The target was the SUKH-4 immunity protein of a toxin-antitoxin system from Microbacteriaceae.

Target sequence: MSVNSLELTARTMLFTRPIAGLDDFVEHPDDALVDVVEQPERAAAVWRERRAALPGWSDGALLLGYNARPLIDLTMWDAVWPLWSYLITVVEEYLDNGRGECSFPHQAVDVALFDRGGETFILIGDRQLDVHRDSFIDQLLAAAHDFFEWVAECTDDDPSEELTQIADLQQRRSAE

Starting minibinder sequence: MERIFEFLSRFYSKEFEPLLPLLEKALDEFFARGYTVEDFEAIFEKMGGNYYGAYLVLQERLAQ

Predicted starting complex, target first:
């Protein structure tokens, strides 16, 4: 049994300059995007500069995959703060009701996490994957936590609402 | 104008509602300058179907 068959991958990146289309960054993402984990101080400088000019700015890309299959790719760029916050809330709604849903902040890409026939599924846009419920949720919450911890530690912004929500969900999960 | 909003409605999300008045105003000026619906559709597709990104490109063009 392969350990990689239950692995979620997540990279949160921010645009370092304005873009005019997908062709500006998809082929050479390192020229236009900075990863908040790999270069946290560079990402923080970009974040501070952009948010000084436009409060609430978080334009970038979230790369999300599960079992080596892509769920979110570079073409699905968006505001990463609300995207992460919406994904946390999808998990919360799923744990409450057996189904959680949202759309991306700035595009018609729908997200759903739900049970069917004793299995758990994640839908993002036109991609649907069966997932191991506990593995997927715990890793997604951990990845969201890593992003908001970077915000808290490296920027002047306050993600305490999101960090509290994540901590509550992680506690609910451990008590199951 | 009606046609472009009908096109966008197929990709509509309630999170886009605050953007719609801003986008409509920008599109009115864009078309008044002689650009076409096809010009906007090309921008929208080039931005990956991201309404906010398309709006930003429109504003950049209008500032020239």
């Amino acid at each position: 049994m392969s350990v990689n068959s239950l692995e979620l991958t997540a990279r949160t990146m921010l645009f370092t300059r304005p873009i005019a289309g997908l062709d500006d960054f998809v082929e050479h993402p390192d020229d236009a995007l900075v990863d908040v984990v790999e270069q946290p101080e560079r990402a923080a400088a970009v974040w501070r500069e952009r948010r000084a000019a436009l409060p609430g700015w978080s334009d970038g890309a979230l790369l999300l995959g599960y079992n080596a299959r892509p769920l979110i790719d570079l073409t699905m760029w968006d505001a990463v703060w609300p995207l992460w916050s919406y994904l946390i809330t999808v998990v919360e709604e799923y744990l409450d009701n057996g189904r959680g849903e949202c759309s991306f902040p700035h595009q018609a890409v729908d997200v759903a996490l739900f049970d069917r026939g004793g299995e758990t599924f994640i839908l993002i846009g036109d991609r649907q994957l069966d997932v191991h419920r506990d593995s997927f949720i715990d890793q997604l919450l951990a990845a969201a936590h890593d992003f908001f911890e970077w915000v808290a530690e490296c920027t002047d912004d306050d993600p305490s609402e999101e960090l509290t929500q994540i901590a509550d969900l992680q506690q609910r999960r451990s008590a199951e | 104008m009606e046609r472009i909003f009908e096109f966008l409605s197929r990709f509509y999300s309630k999170e886009f509602e605050p953007l719609l008045p801003l986008l409509e105003k920008a599109l009115d000026e864009f078309f008044a300058r002689g650009y076409t619906v096809e010009d906007f559709e090309a921008i929208f597709e080039k931005m990956g179907g991201n309404y906010y990104g398309a709006y930003l490109v429109l504003q950049e063009r209008l500032a020239q």

All structures and effects on binding described here came from computational prediction, not from laboratory measurement.

Following substitution of phenylalanine in place of the binder's Gly53, predicted binding was greatly reduced. The glycine, in helix 3, had only grazed target Trp77, and the variant could not be placed on the target with confidence. There was probably no room for a ring where there had been no side chain. The starting design remained the running best.

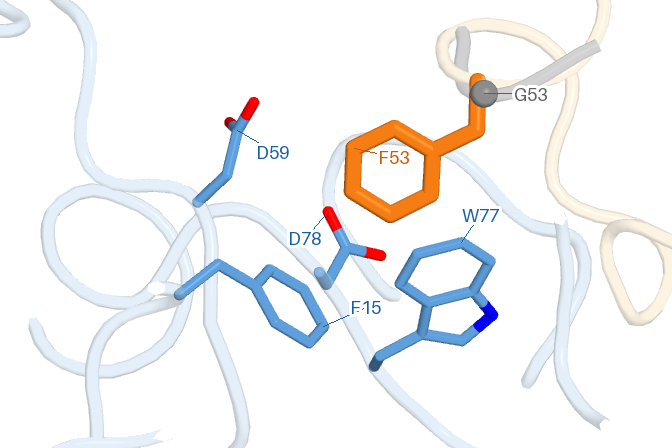
Phenylalanine in place of Gly53 near target Phe15, Asp59, Trp77 and Asp78, with the old residue gray, the new one orange and the target's residues blue. In every panel, a dashed line is a polar contact in that particular model; only those that persist from model to model count as bonds in the text.

Glutamate in place of the binder's Met47 made for a worse predicted binder. From helix 2, methionine had rested against target Ile19, Ala20 and Trp77, with a backbone hydrogen bond to Trp77. Glutamate gave no reliable pose, plausibly because a charged group is costly to bury among nonpolar residues. Methionine stayed.

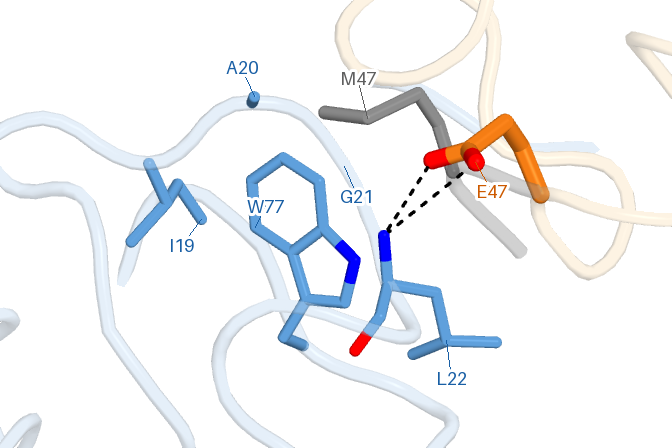
Glutamate in place of Met47, with target Ile19, Ala20, Leu22 and Trp77.

Modeling suggested that, with isoleucine in place of its Gly49, the binder lost much of its affinity. This glycine, in the loop before helix 3, had lightly brushed target His106 and Gln107, and the variant had no convincing bound arrangement. The loop may have needed glycine's small size or its unusual backbone angles. The substitution was dropped.

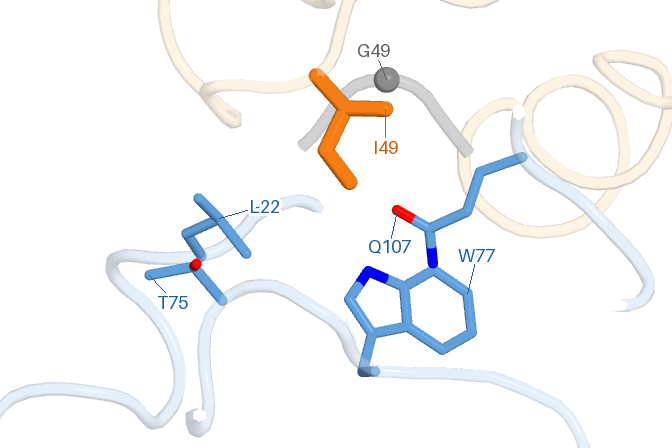
Isoleucine in place of Gly49, overlaid on the earlier pose, with target Leu22, Thr75, Trp77 and Gln107.

When glutamate was put in place of the binder's Lys46, binding was expected to persist about unchanged. This helix 2 position kept its backbone hydrogen bond to the backbone of target Leu22, which probably explained why reversing the charge mattered so little. Binder Phe16 lost its packing against target His106 without evident cost. The running best did not change.

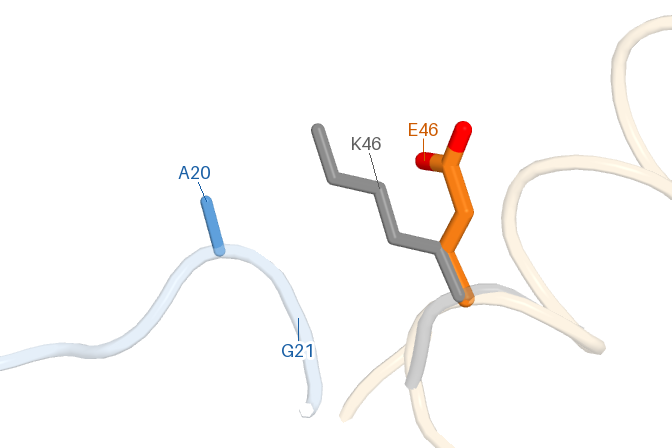
Glutamate in place of Lys46, beside target Ala20 and Gly21.

Following substitution of proline in place of the binder's Phe11, predicted binding was greatly enhanced. The loop phenylalanine had lain against target Ala108, whereas proline only skimmed target Ser103, so the gains appeared at its neighbors. Binder Arg10 now met target Ala108, while binder Ser13 settled against target Tyr86 and hydrogen-bonded to the backbone of target Pro105. Binder Glu15 gave up its packing against that tyrosine. Proline restricts the backbone and may have held the loop in a better-fitting shape. This variant became the running best.

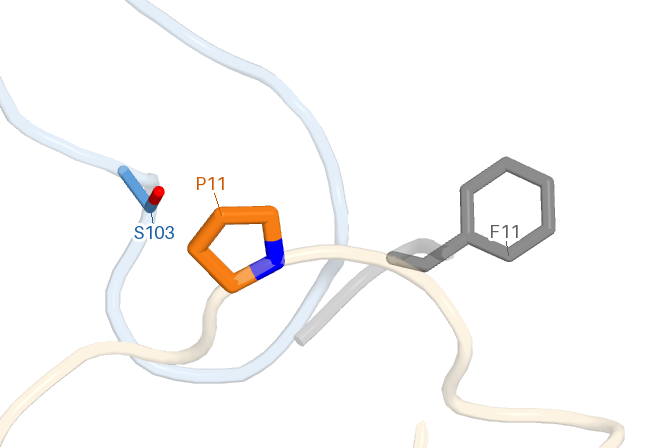
Proline in place of Phe11 near target Ser103, with the old binder overlaid on the new pose.

Against the target, glutamine in place of the binder's Met47 made for a worse predicted binder. It kept the backbone hydrogen bond to target Trp77 and bonded to the backbone of target Ala20, but lost methionine's packing against Ile19, Ala20 and Trp77. A backbone bond between binder Phe16 and target Pro105 also disappeared. As with glutamate, a polar side chain seemed a poor match for this nonpolar patch, and methionine was retained.

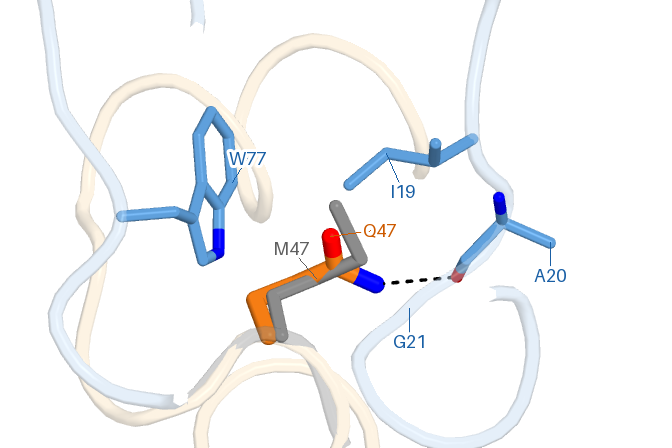
Glutamine in place of Met47, with target Ile19, Ala20, Gly21 and Trp77.

Modeling suggested that, with lysine in place of its Tyr12, the binder gained affinity. The loop tyrosine had made no lasting contact, but lysine formed a backbone hydrogen bond to target Ser103. Binder Pro11 came to rest against target Gln107, while binder Arg10 left target Ala108. Since the new bond used the backbone, the benefit may have come from how the loop sat more than from the charge. This variant, carrying Pro11 and Lys12, became the running best.

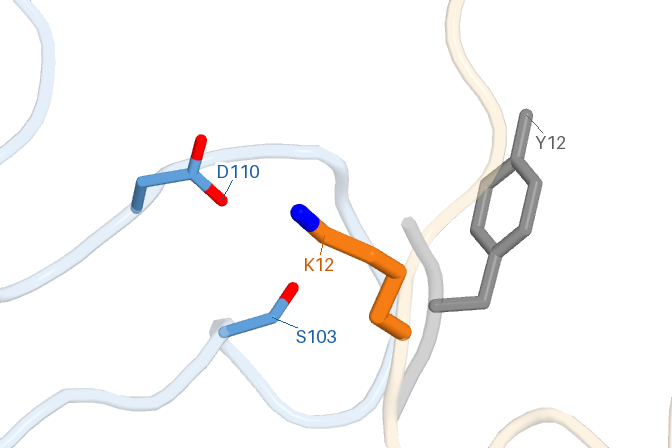
Lysine in place of Tyr12, with target Ser103 and Asp110.

When histidine was put in place of the binder's Phe16, binding was expected to weaken sharply. The helix 1 phenylalanine had made only glancing contact with target Pro105, and histidine hydrogen-bonded to target Tyr86 instead. Binder Phe7 gained packing against target Gln107 and Ala108, and binder Arg10 formed a salt bridge with target Asp110. However, the binder's Pro11, Lys12 and Ser13 lost their respective links to target Gln107, Ser103 and the Pro105 backbone. The nonpolar ring may have helped to position this part of the binder, and it was kept.

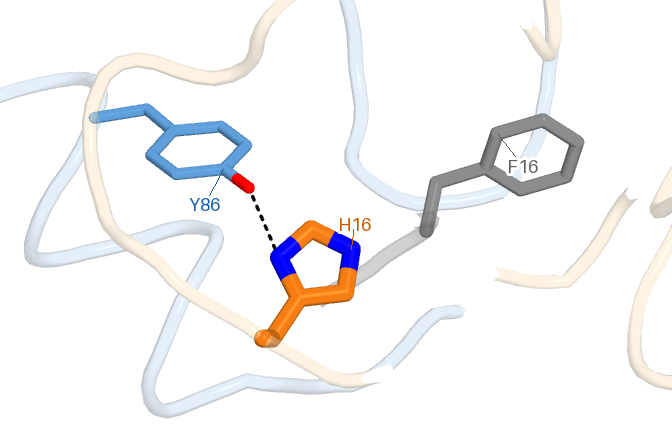
Histidine in place of Phe16 near target Tyr86, with the old binder overlaid on the new pose.

Following substitution of arginine in place of the binder's Lys46, predicted binding was essentially unaltered. Arginine preserved both the positive charge and the backbone bond to target Leu22, again suggesting that the side chain mattered little. The running best kept lysine.

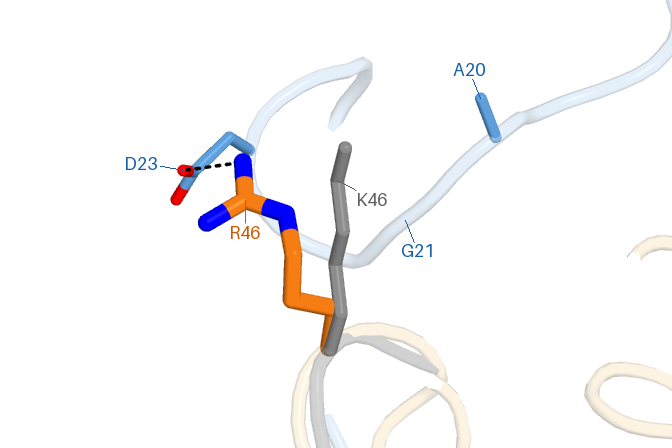
Arginine in place of Lys46, with target Ala20, Gly21 and Asp23.

Isoleucine in place of the binder's Asn50 made for a far worse predicted binder. From the loop before helix 3, asparagine had leaned on target Trp77 and hydrogen-bonded to its backbone. No dependable pose emerged with isoleucine, whose branched hydrocarbon side chain could not supply that bond and may also have strained the loop. Asparagine stayed.

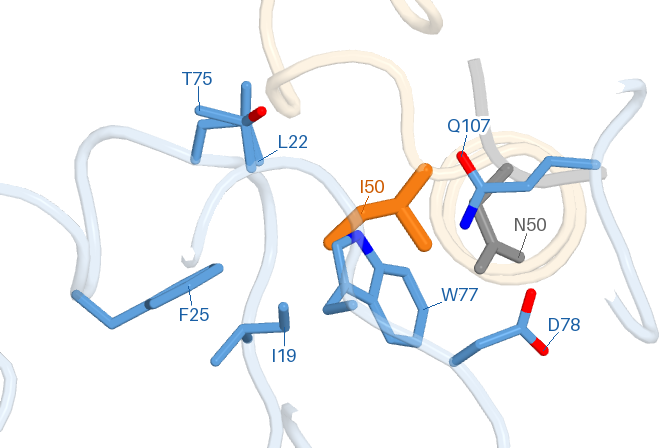
Isoleucine in place of Asn50, overlaid on the earlier pose, with target residues including Thr75, Trp77 and Asp78.

Modeling suggested that, with arginine in place of its Glu15, the binder suffered a large loss of affinity. The helix 1 glutamate had nestled against target Pro82, Pro105 and His106, with a backbone hydrogen bond to Tyr86. Arginine instead lay against target Trp81 and formed salt bridges with Glu161 and Glu162. The binder shifted, bringing its Phe7 onto target His106, Gln107 and Ala108 and breaking the same loop links as the His16 variant. The acidic patch may have drawn it into a poorer position, and the variant was set aside.

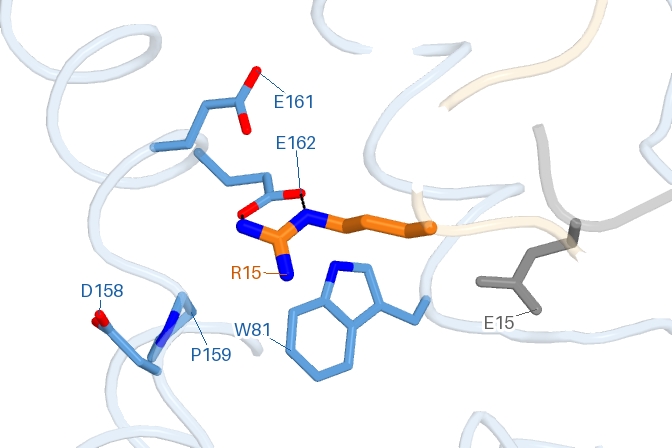
Arginine in place of Glu15 near target Trp81, Glu161 and Glu162, with the old binder overlaid on the new pose.

With alanine in place of the binder's Lys46, binding was expected to hold about steady. The backbone bond to target Leu22 survived. Binder Ser13 gained a hydrogen bond to target Tyr86, and the binder's own Leu19 and Leu22 met target Trp57. The loop links lost in the His16 and Arg15 variants were lost here too, so either the new contacts compensated or those links alone did not decide the outcome. The running best was unchanged.

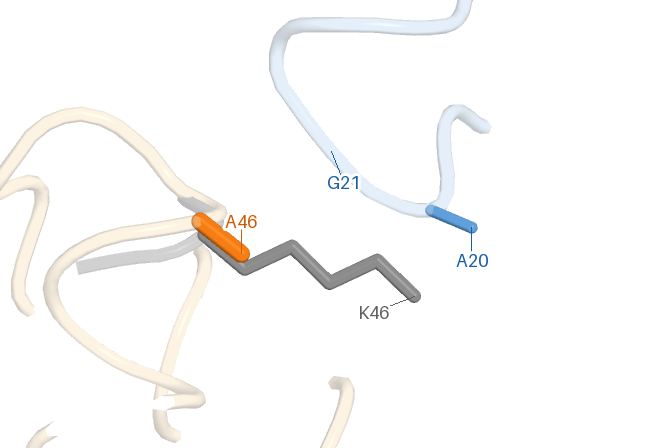
Alanine in place of Lys46, beside target Ala20 and Gly21.

Following substitution of glutamine in place of the binder's Pro11, predicted binding was reduced. In the running best, proline had fitted against target His106 and Gln107, whereas glutamine scarcely reached target Ser103. A new hydrogen bond from binder Ser13 to target Tyr86 did not make up the difference. Proline was kept, and its advantage over both phenylalanine and glutamine pointed to its compact, rigid ring.

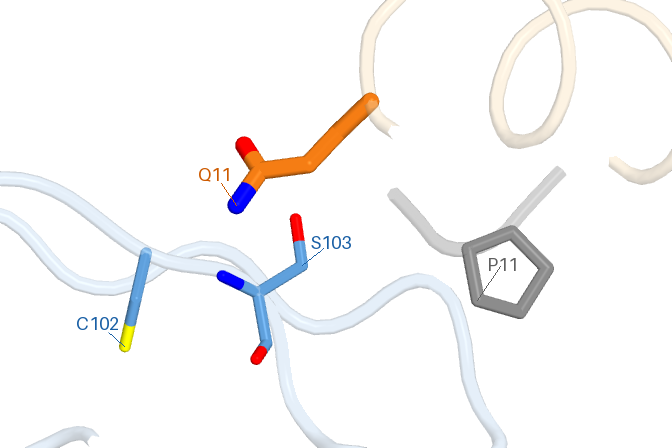
Glutamine in place of Pro11 near target Cys102 and Ser103, with the old binder overlaid on the new pose.

Glutamate in place of the binder's Lys14 made for a binder predicted to be much the same. Both residues hydrogen-bonded to target Tyr86 through the backbone of helix 1, so the charge seemed unimportant. Lysine remained.

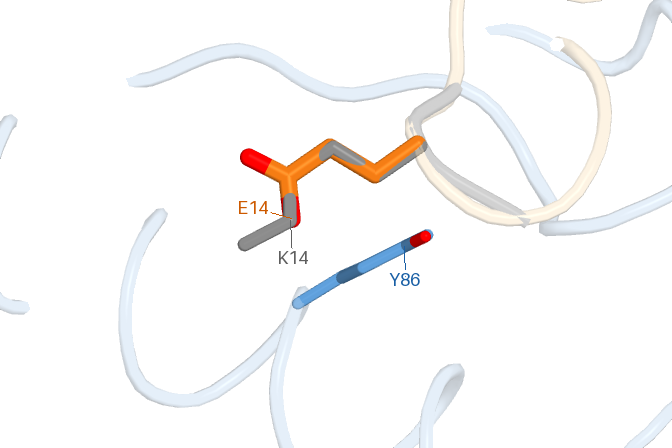
Glutamate in place of Lys14, beside target Tyr86.

Modeling suggested that, with glutamate in place of its Ala42, the binder roughly retained its affinity. Neither residue at this helix 2 position touched the target consistently, which probably left the added charge little to act on. The substitution was not carried forward.

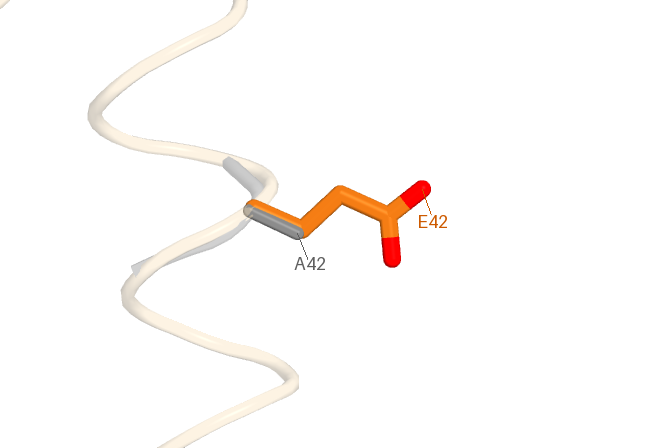
Glutamate in place of Ala42, with no target residue near enough to be drawn.

When proline was put in place of the binder's Leu19, binding was expected to weaken greatly. Leucine had made marginal contact with target His106, and proline made none that lasted. The binder moved, its Phe7 settling on target His106, Gln107 and Ala108 while its loop lost the links to target Gln107, Ser103 and the Pro105 backbone. Lacking the amide hydrogen that helices rely on, proline probably distorted helix 1. Leucine stayed.

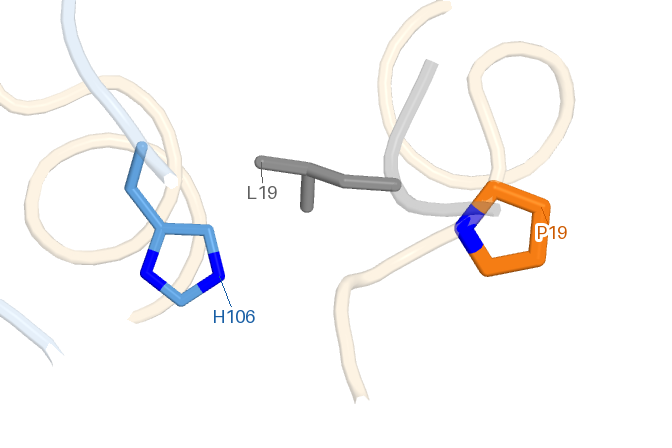
Proline in place of Leu19, near target His106.

The best design overall carried proline in place of Phe11 and lysine in place of Tyr12. It was predicted to bind far better than the starting design, with a confidently modeled interface.

Final sequence: MERIFEFLSRPKSKEFEPLLPLLEKALDEFFARGYTVEDFEAIFEKMGGNYYGAYLVLQERLAQ

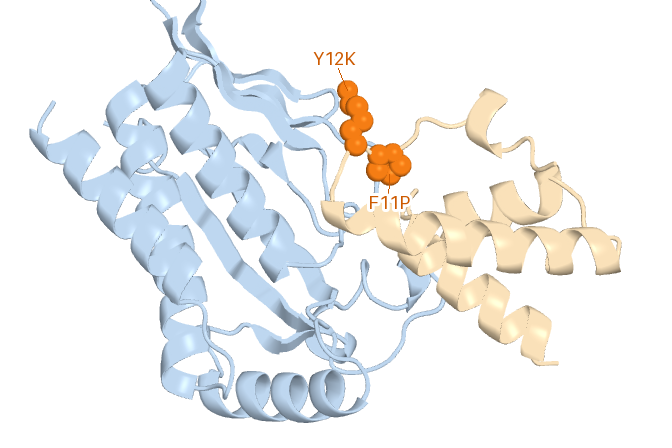
The whole final complex, with the target pale blue, the binder pale orange and the binder's substituted Pro11 and Lys12 side chains as orange spheres.

The predictions favored a binder that held two areas of this target. At target Tyr86 and the stretch from Ser103 to Gln107, they favored a binder loop with rigid Pro11, lysine over tyrosine at position 12 and a hydrogen-bonding Ser13, followed by Glu15 and nonpolar Phe16. Binder Tyr51 and Tyr52, which like Ser13 were never varied, added a backbone bond and packing at target His106. Around target Ile19, Ala20 and Trp77, the predictions favored the binder's nonpolar Met47 and hydrogen-bonding Asn50, with glycine kept nearby at positions 49 and 53. Binder positions 14 and 46 bonded through the backbone and tolerated charge reversal, and position 42 accepted an added charge.

The predictions disfavored polar residues at binder position 47, bulk at 49 or 53, isoleucine at 50, arginine at 15, histidine at 16 and proline within the helix at 19. New salt bridges or hydrogen bonds did not by themselves improve predicted binding, since several came at the expense of a better overall fit.